# A nanobody loop against a DUF721 domain

The starting design is a 125-residue nanobody that rests its CDR3 loop on a largely helical face of the target, a DUF721 domain-containing protein from Bacteroidota.

Target sequence: MGKGNEYTLKEAIEAMLHAYKLDGKLSEVKLIGTWEKVMGPAIQKYTRKIFIRNRVLYVELASAVLREELSYGKSKIVQSLNEECGGQIIDDIVLT

Starting nanobody: DVQLVESGGGLVQPGGSLRLSCAASGRTFSIKTMGWFRQAPGKAREFVVAISWDGSTKDAVSLEGRFTISRDNAKNTVYLQINSLRPEDTAVYYCASTPQDLGGFRQTDILYDYWGQGTLVTVSS

Every structure and every effect on binding described here is a computational prediction, with no measurement behind it. Numbering runs sequentially along each chain and follows no antibody scheme. All residues discussed from 99 upward belong to the binder's CDR3, and all lower numbers to the target.

Early in the loop, P99 lies on target G40, while Q100 packs against M39 and I43 and hydrogen-bonds to the M39 backbone. D101 forms a salt bridge with target K76, and L102 touches I77. Further along, T108, I110 and L111 cover the target's V65, L66 and E69. D113 lies against G40 and P41 and hydrogen-bonds to the backbone of A42.

Each variant is built on the current lead, the best design so far, and compared with it.

## CDR3 along the helical face

What does F105R+T108L+D113Y do to the starting design? It is predicted to destabilize the complex, and the variant cannot be placed reliably. F105 only grazed target E69, whereas T108 and D113 had steady contacts. Tyrosine may be unable to keep the hydrogen bond to A42, but the three changes cannot be judged separately.

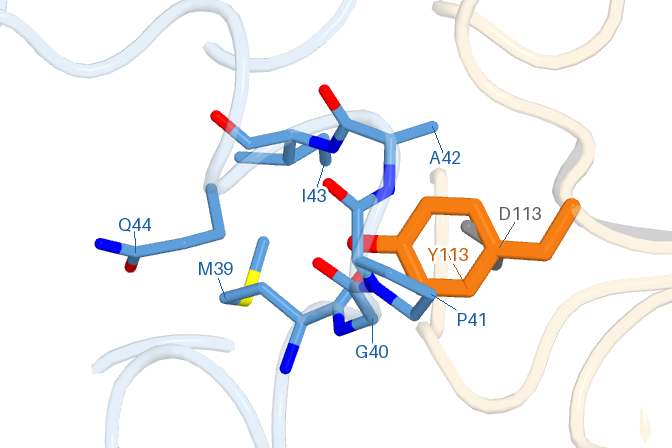
D113Y laid onto the earlier pose near target G40, P41 and A42, with the old side chain gray, the new one orange and target residues blue. Here and below, any dashes link polar atoms that lie close in one sampled model; a bond that most other predictions lack is treated as absent in the text.

How about F105I+R106Y+I110Y? This gives a predicted loss, with an uncertain binding arrangement. F105 and R106 brushed target E69, and I110 packed against L66. A tyrosine ring might crowd that aliphatic contact, though either companion change could also be responsible.

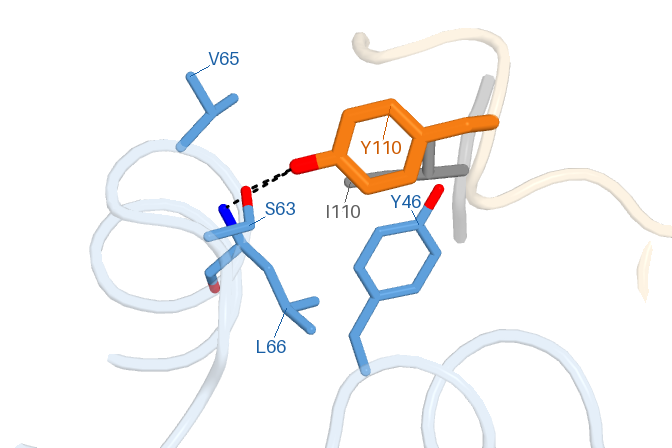
I110Y with target Y46, S63, V65 and L66.

Does Y112F, which removes only a hydroxyl, make a difference? Predicted binding is about the same, so the starting design stays. Y112 hardly reached target A42, which fits a small effect, although the position of the new variant is unresolved.

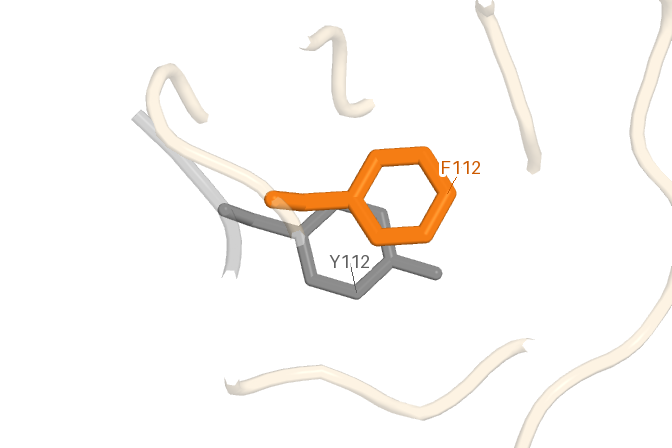
Y112F, with no target residue near enough to draw.

## The front of the loop and the hydrophobic surface

What follows from P99W+Q100M+R106N? A predicted loss, without a dependable structure. Tryptophan is much larger than the proline that lay on target G40, methionine lacks glutamine's hydrogen-bonding amide, and asparagine drops the positive charge near E69. Any of these could contribute.

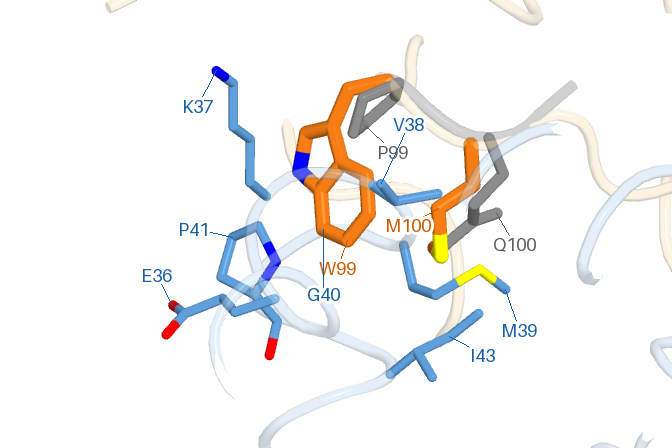
P99W and Q100M laid onto the earlier pose, near target V38, M39, G40 and I43.

And Q100G by itself? It is predicted to destabilize the complex, whose geometry becomes uncertain. Glycine has no side chain to lay against target M39 and I43, and it makes the backbone more flexible. Because this change comes alone, we can infer that the side chain at 100 does useful work.

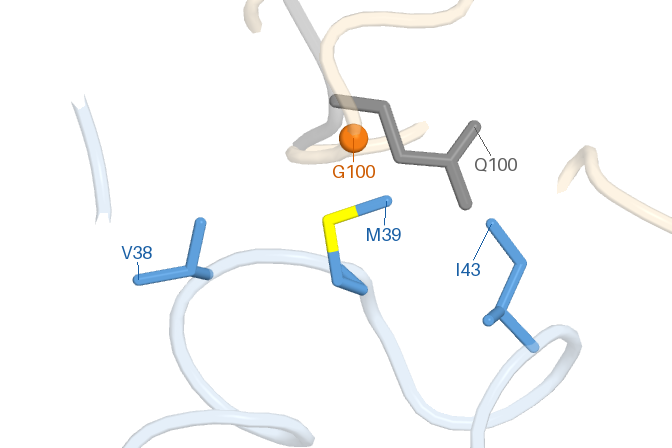
Q100G laid onto the earlier pose beside target V38, M39 and I43.

Where does P99A+D101W+Q107H take us? To a predicted loss, with no trustworthy placement. P99 rested on target G40, and Q107 only skimmed E69. Tryptophan cannot reproduce the salt bridge from D101 to K76, which makes it a plausible but unproven cause.

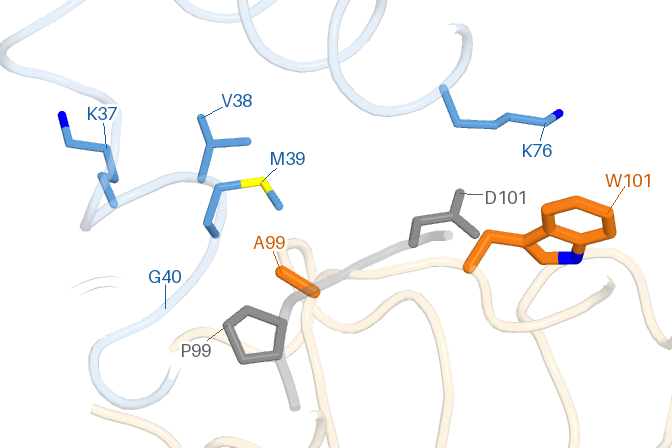
P99A and D101W with target K37, V38, M39, G40 and K76.

What should we expect from Q100L+G104H+I110L? The combination is predicted to stabilize the complex and becomes the current lead. L100 gives up the backbone hydrogen bond but still packs on target M39 and I43, whose greasy side chains suit leucine. H104 reaches Y72, where glycine had no lasting contact. L110 touches V65 as well as L66, and the unchanged L102 gains G73. Broader packing is a reasonable explanation, with the credit belonging to the set.

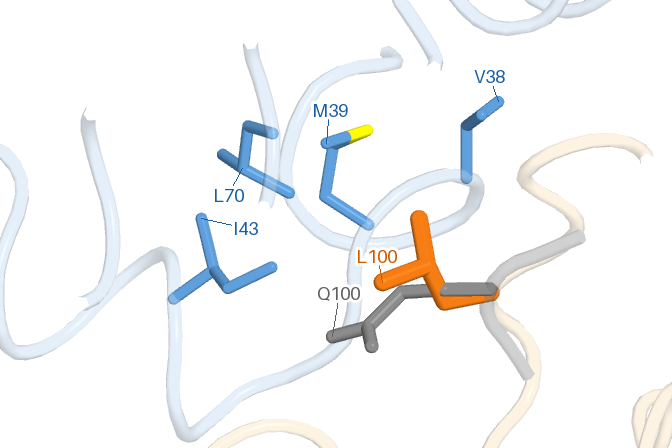
Q100L with target V38, M39, I43 and L70.

Does shortening a side chain with L111V matter? The prediction is essentially unchanged, and the lead keeps its leucine. L111 packed on target L66, while valine meets I43 and the neighbouring L110 picks up Y46. One set of hydrophobic contacts seems to substitute for another.

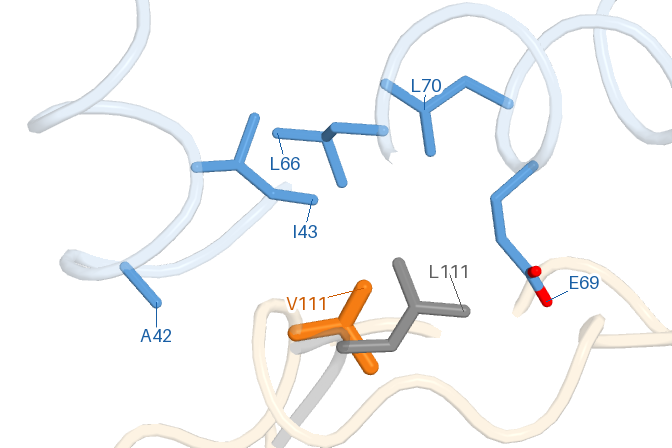
L111V with target A42, I43, L66, E69 and L70.

What if the lead takes L100I+H104L+L110D? The result is a predicted loss, and the docking is left in doubt. Isoleucine alters the shape presented to target M39 and I43, and leucine removes the ring that met Y72. Aspartate brings a charge to the position facing V65 and L66, which would be costly to bury, but its effect is not isolated.

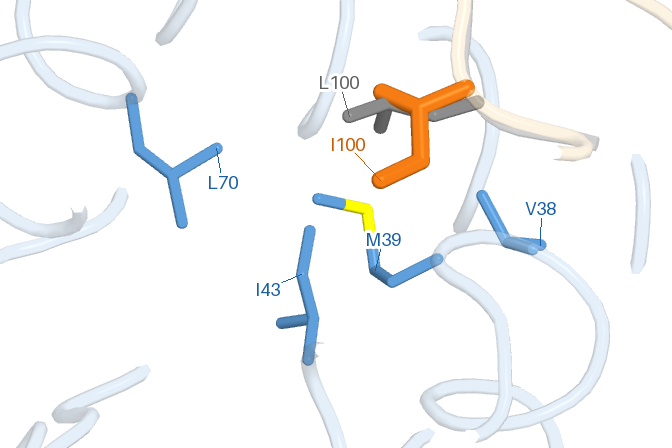
L100I with target V38, M39, I43 and L70.

## Polar contacts and their neighbours

Can glutamine stand in for aspartate, as in D113Q? The change is predicted to destabilize the complex and yields no reliable structure. D113 fitted against target G40 and P41 and hydrogen-bonded to the A42 backbone. A short carboxylate is well suited to backbone amides at the start of a helix, so the longer, neutral glutamine probably fits less well. The earlier loss involving D113Y is consistent with this.

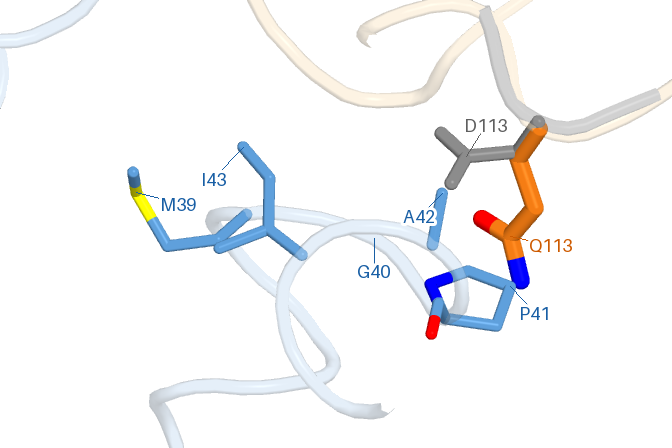
D113Q laid onto the earlier pose beside target G40, P41 and A42.

What does F105I do alone? It brings a large predicted gain and is carried forward in the current lead. Neither phenylalanine nor isoleucine holds a steady target contact here, so the contacts do not explain it. An effect on the loop's own shape is possible. The same change appeared earlier in a losing combination, a reminder that a group's outcome says little about each member.

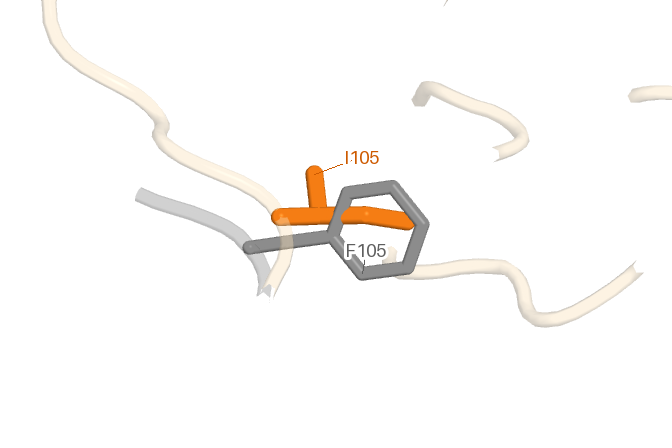
F105I, with no target residue within drawing range.

How does Y112F fare in this background? It gives a predicted loss, so tyrosine stays. Y112 had no persistent target contact, and phenylalanine merely grazes A42. That offers no clear reason why a change that was neutral before is unfavorable now.

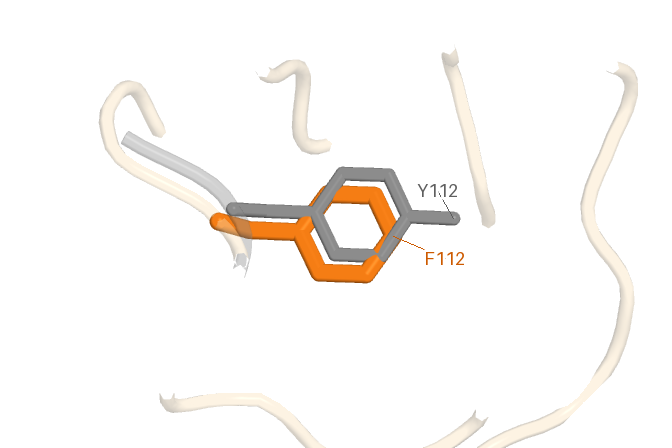
Y112F, shown without target residues because none is close enough.

What happens with D101S? It is predicted to destabilize the complex. Aspartate packed against target K76 and paired with its positive charge, whereas serine only brushes K76 and S80. This single change suggests that the salt bridge is worth keeping, in agreement with the earlier variant containing D101W.

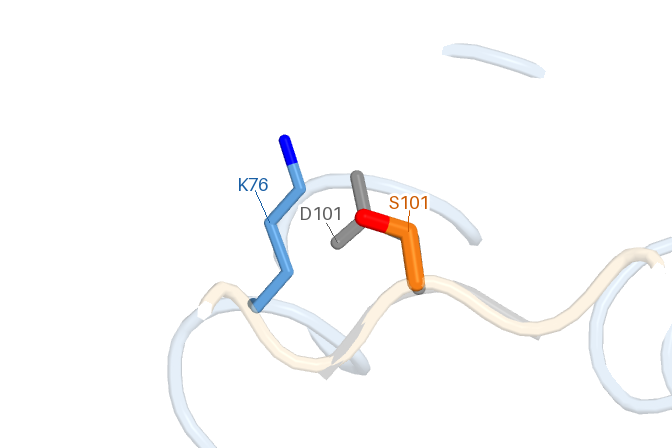
D101S beside target K76.

And G103D+R106G+L110I together? They produce a large predicted loss. Position 103 still only skims target K76, and 106 only skims E69. Isoleucine at 110 keeps L66 but lets go of V65. Elsewhere, L102 loses G73, T108 loses E69, and H104 trades its packing on Y72 for a hydrogen bond to E69. Removing one glycine and introducing another may reshape the loop, and the new hydrogen bond evidently does not compensate.

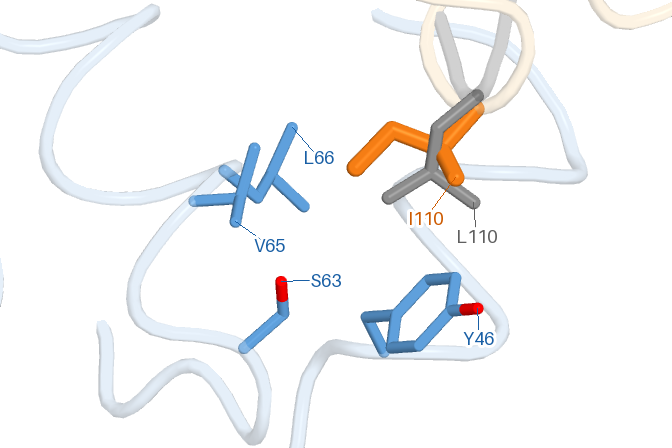
L110I with target Y46, S63, V65 and L66.

## The V65 and E69 patch and the loop's flanks

What comes of T108H? A predicted gain, and histidine joins the current lead. By this stage threonine packed only on target E69, while histidine spans both V65 and E69. Its flat, polar ring plausibly suits a spot where a hydrophobic side chain sits beside an acidic one.

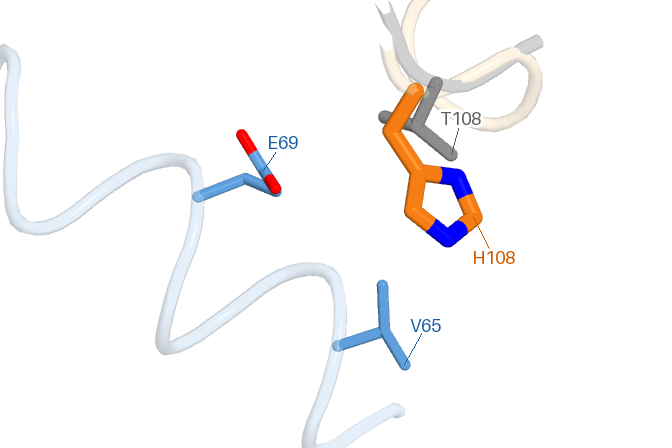
T108H with target V65 and E69.

Does lengthening an acid with D109E have an effect? Predicted binding stays about level, and the change is not kept. Neither side chain settles against the target, and the charge is the same.

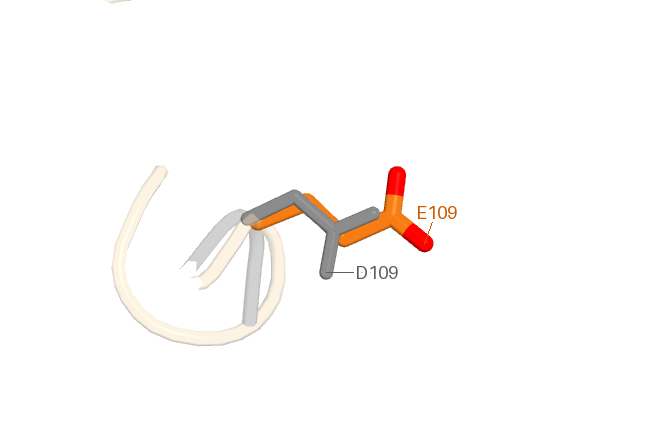
D109E, with no target residue close enough to show.

How does the lead respond to L100H+L102A+L110R? The set is predicted to destabilize the complex greatly, and no convincing arrangement emerges. L100 packed on target M39 and I43, L102 on L70, G73 and I77, and L110 on V65. Making these leucines polar, small and charged, respectively, probably strips away much of the hydrophobic interface, though their shares are unknown.

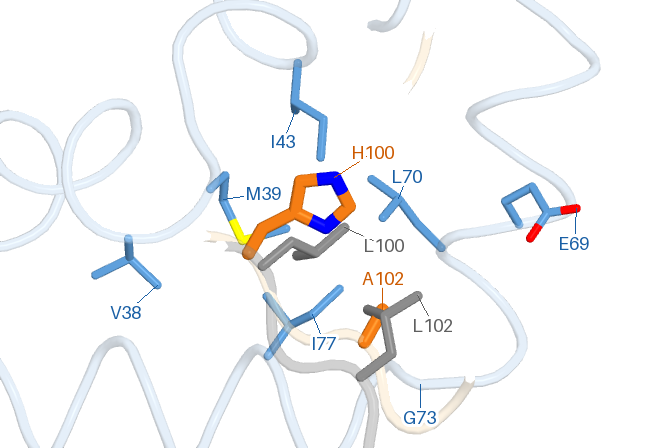
L102A and L100H with target M39, I43, L70, G73 and I77.

What about P99A+D109E+Y112F? This is a predicted gain, and all three changes enter the current lead. Proline packed on target G40, while alanine lightly touches K37, V38 and G40. E109 has no steady partner, and F112 just reaches A42, so the contacts explain little. Replacing proline might let the backbone settle differently, but P99A is never tested alone and also appeared in an earlier loss. Separately, in earlier leads, D109E was neutral and Y112F neutral or unfavorable.

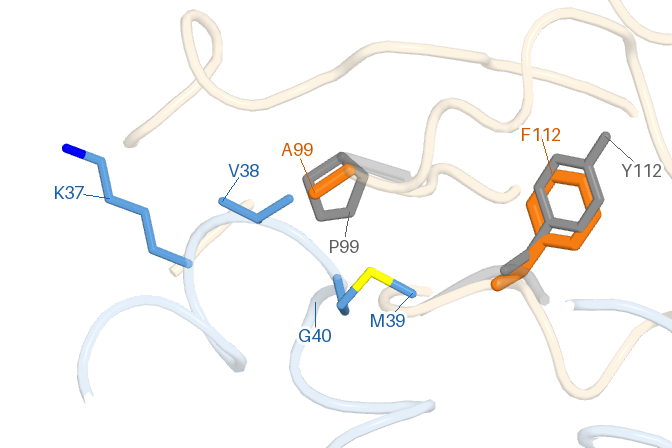
P99A and Y112F with target K37, V38, M39 and G40.

What does H108I do? It causes a large predicted loss, so histidine stays. Isoleucine retains packing on target E69 but loses V65. Like threonine, it branches close to the backbone and may lack the ring's reach, and it offers the glutamate no polar group. Hydrophobicity alone seems insufficient here, which also fits the earlier loss involving T108L.

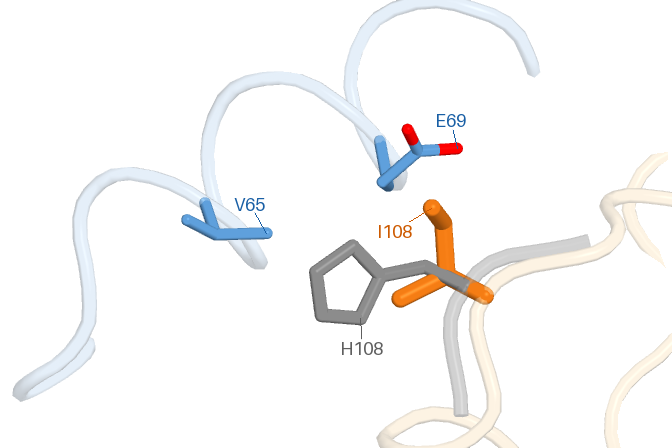
H108I with target V65 and E69.

## What this target wants

The best design overall carries P99A+Q100L+G104H+F105I+T108H+D109E+I110L+Y112F. It shows a large predicted gain over the start, and its interface is modelled with confidence.

Final nanobody: DVQLVESGGGLVQPGGSLRLSCAASGRTFSIKTMGWFRQAPGKAREFVVAISWDGSTKDAVSLEGRFTISRDNAKNTVYLQINSLRPEDTAVYYCASTALDLGHIRQHELLFDYWGQGTLVTVSS

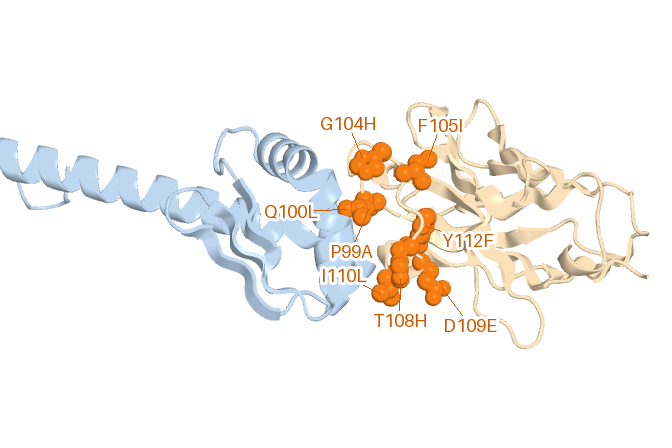
The whole final complex, with the target pale blue, the binder pale orange and side chains that differ from the start as orange spheres.

The predictions favor a CDR3 that spreads leucines over the target's hydrophobic surface. In the final model, L100 packs on M39 and L70, L102 on L70, G73 and I77, and L110 on Y46, V65 and L66. L111 lies against E69, and valine was tolerated in its place.

Around these, the predictions favor aspartate at 101 for the salt bridge to target K76, and at 113 for the fit against G40, P41 and the A42 backbone. Histidine is preferred at 108, across V65 and E69. H104 and R106 both pack on target Y72, R106 forms a salt bridge with E69, and Y114 rests on P41, although no single change tests these three residues. Isoleucine is strongly favored over phenylalanine at 105, despite making no steady target contact.

The changes to avoid, by these predictions, are glycine at 100, isoleucine at 108 and replacement of the aspartate at 101 or 113. Charge or aromatic bulk at 110 and a small side chain at 102 also look unfavorable, though that evidence comes only from combinations. The residues at 99, 109 and 112 are favored as a set and should be reassessed in any new background.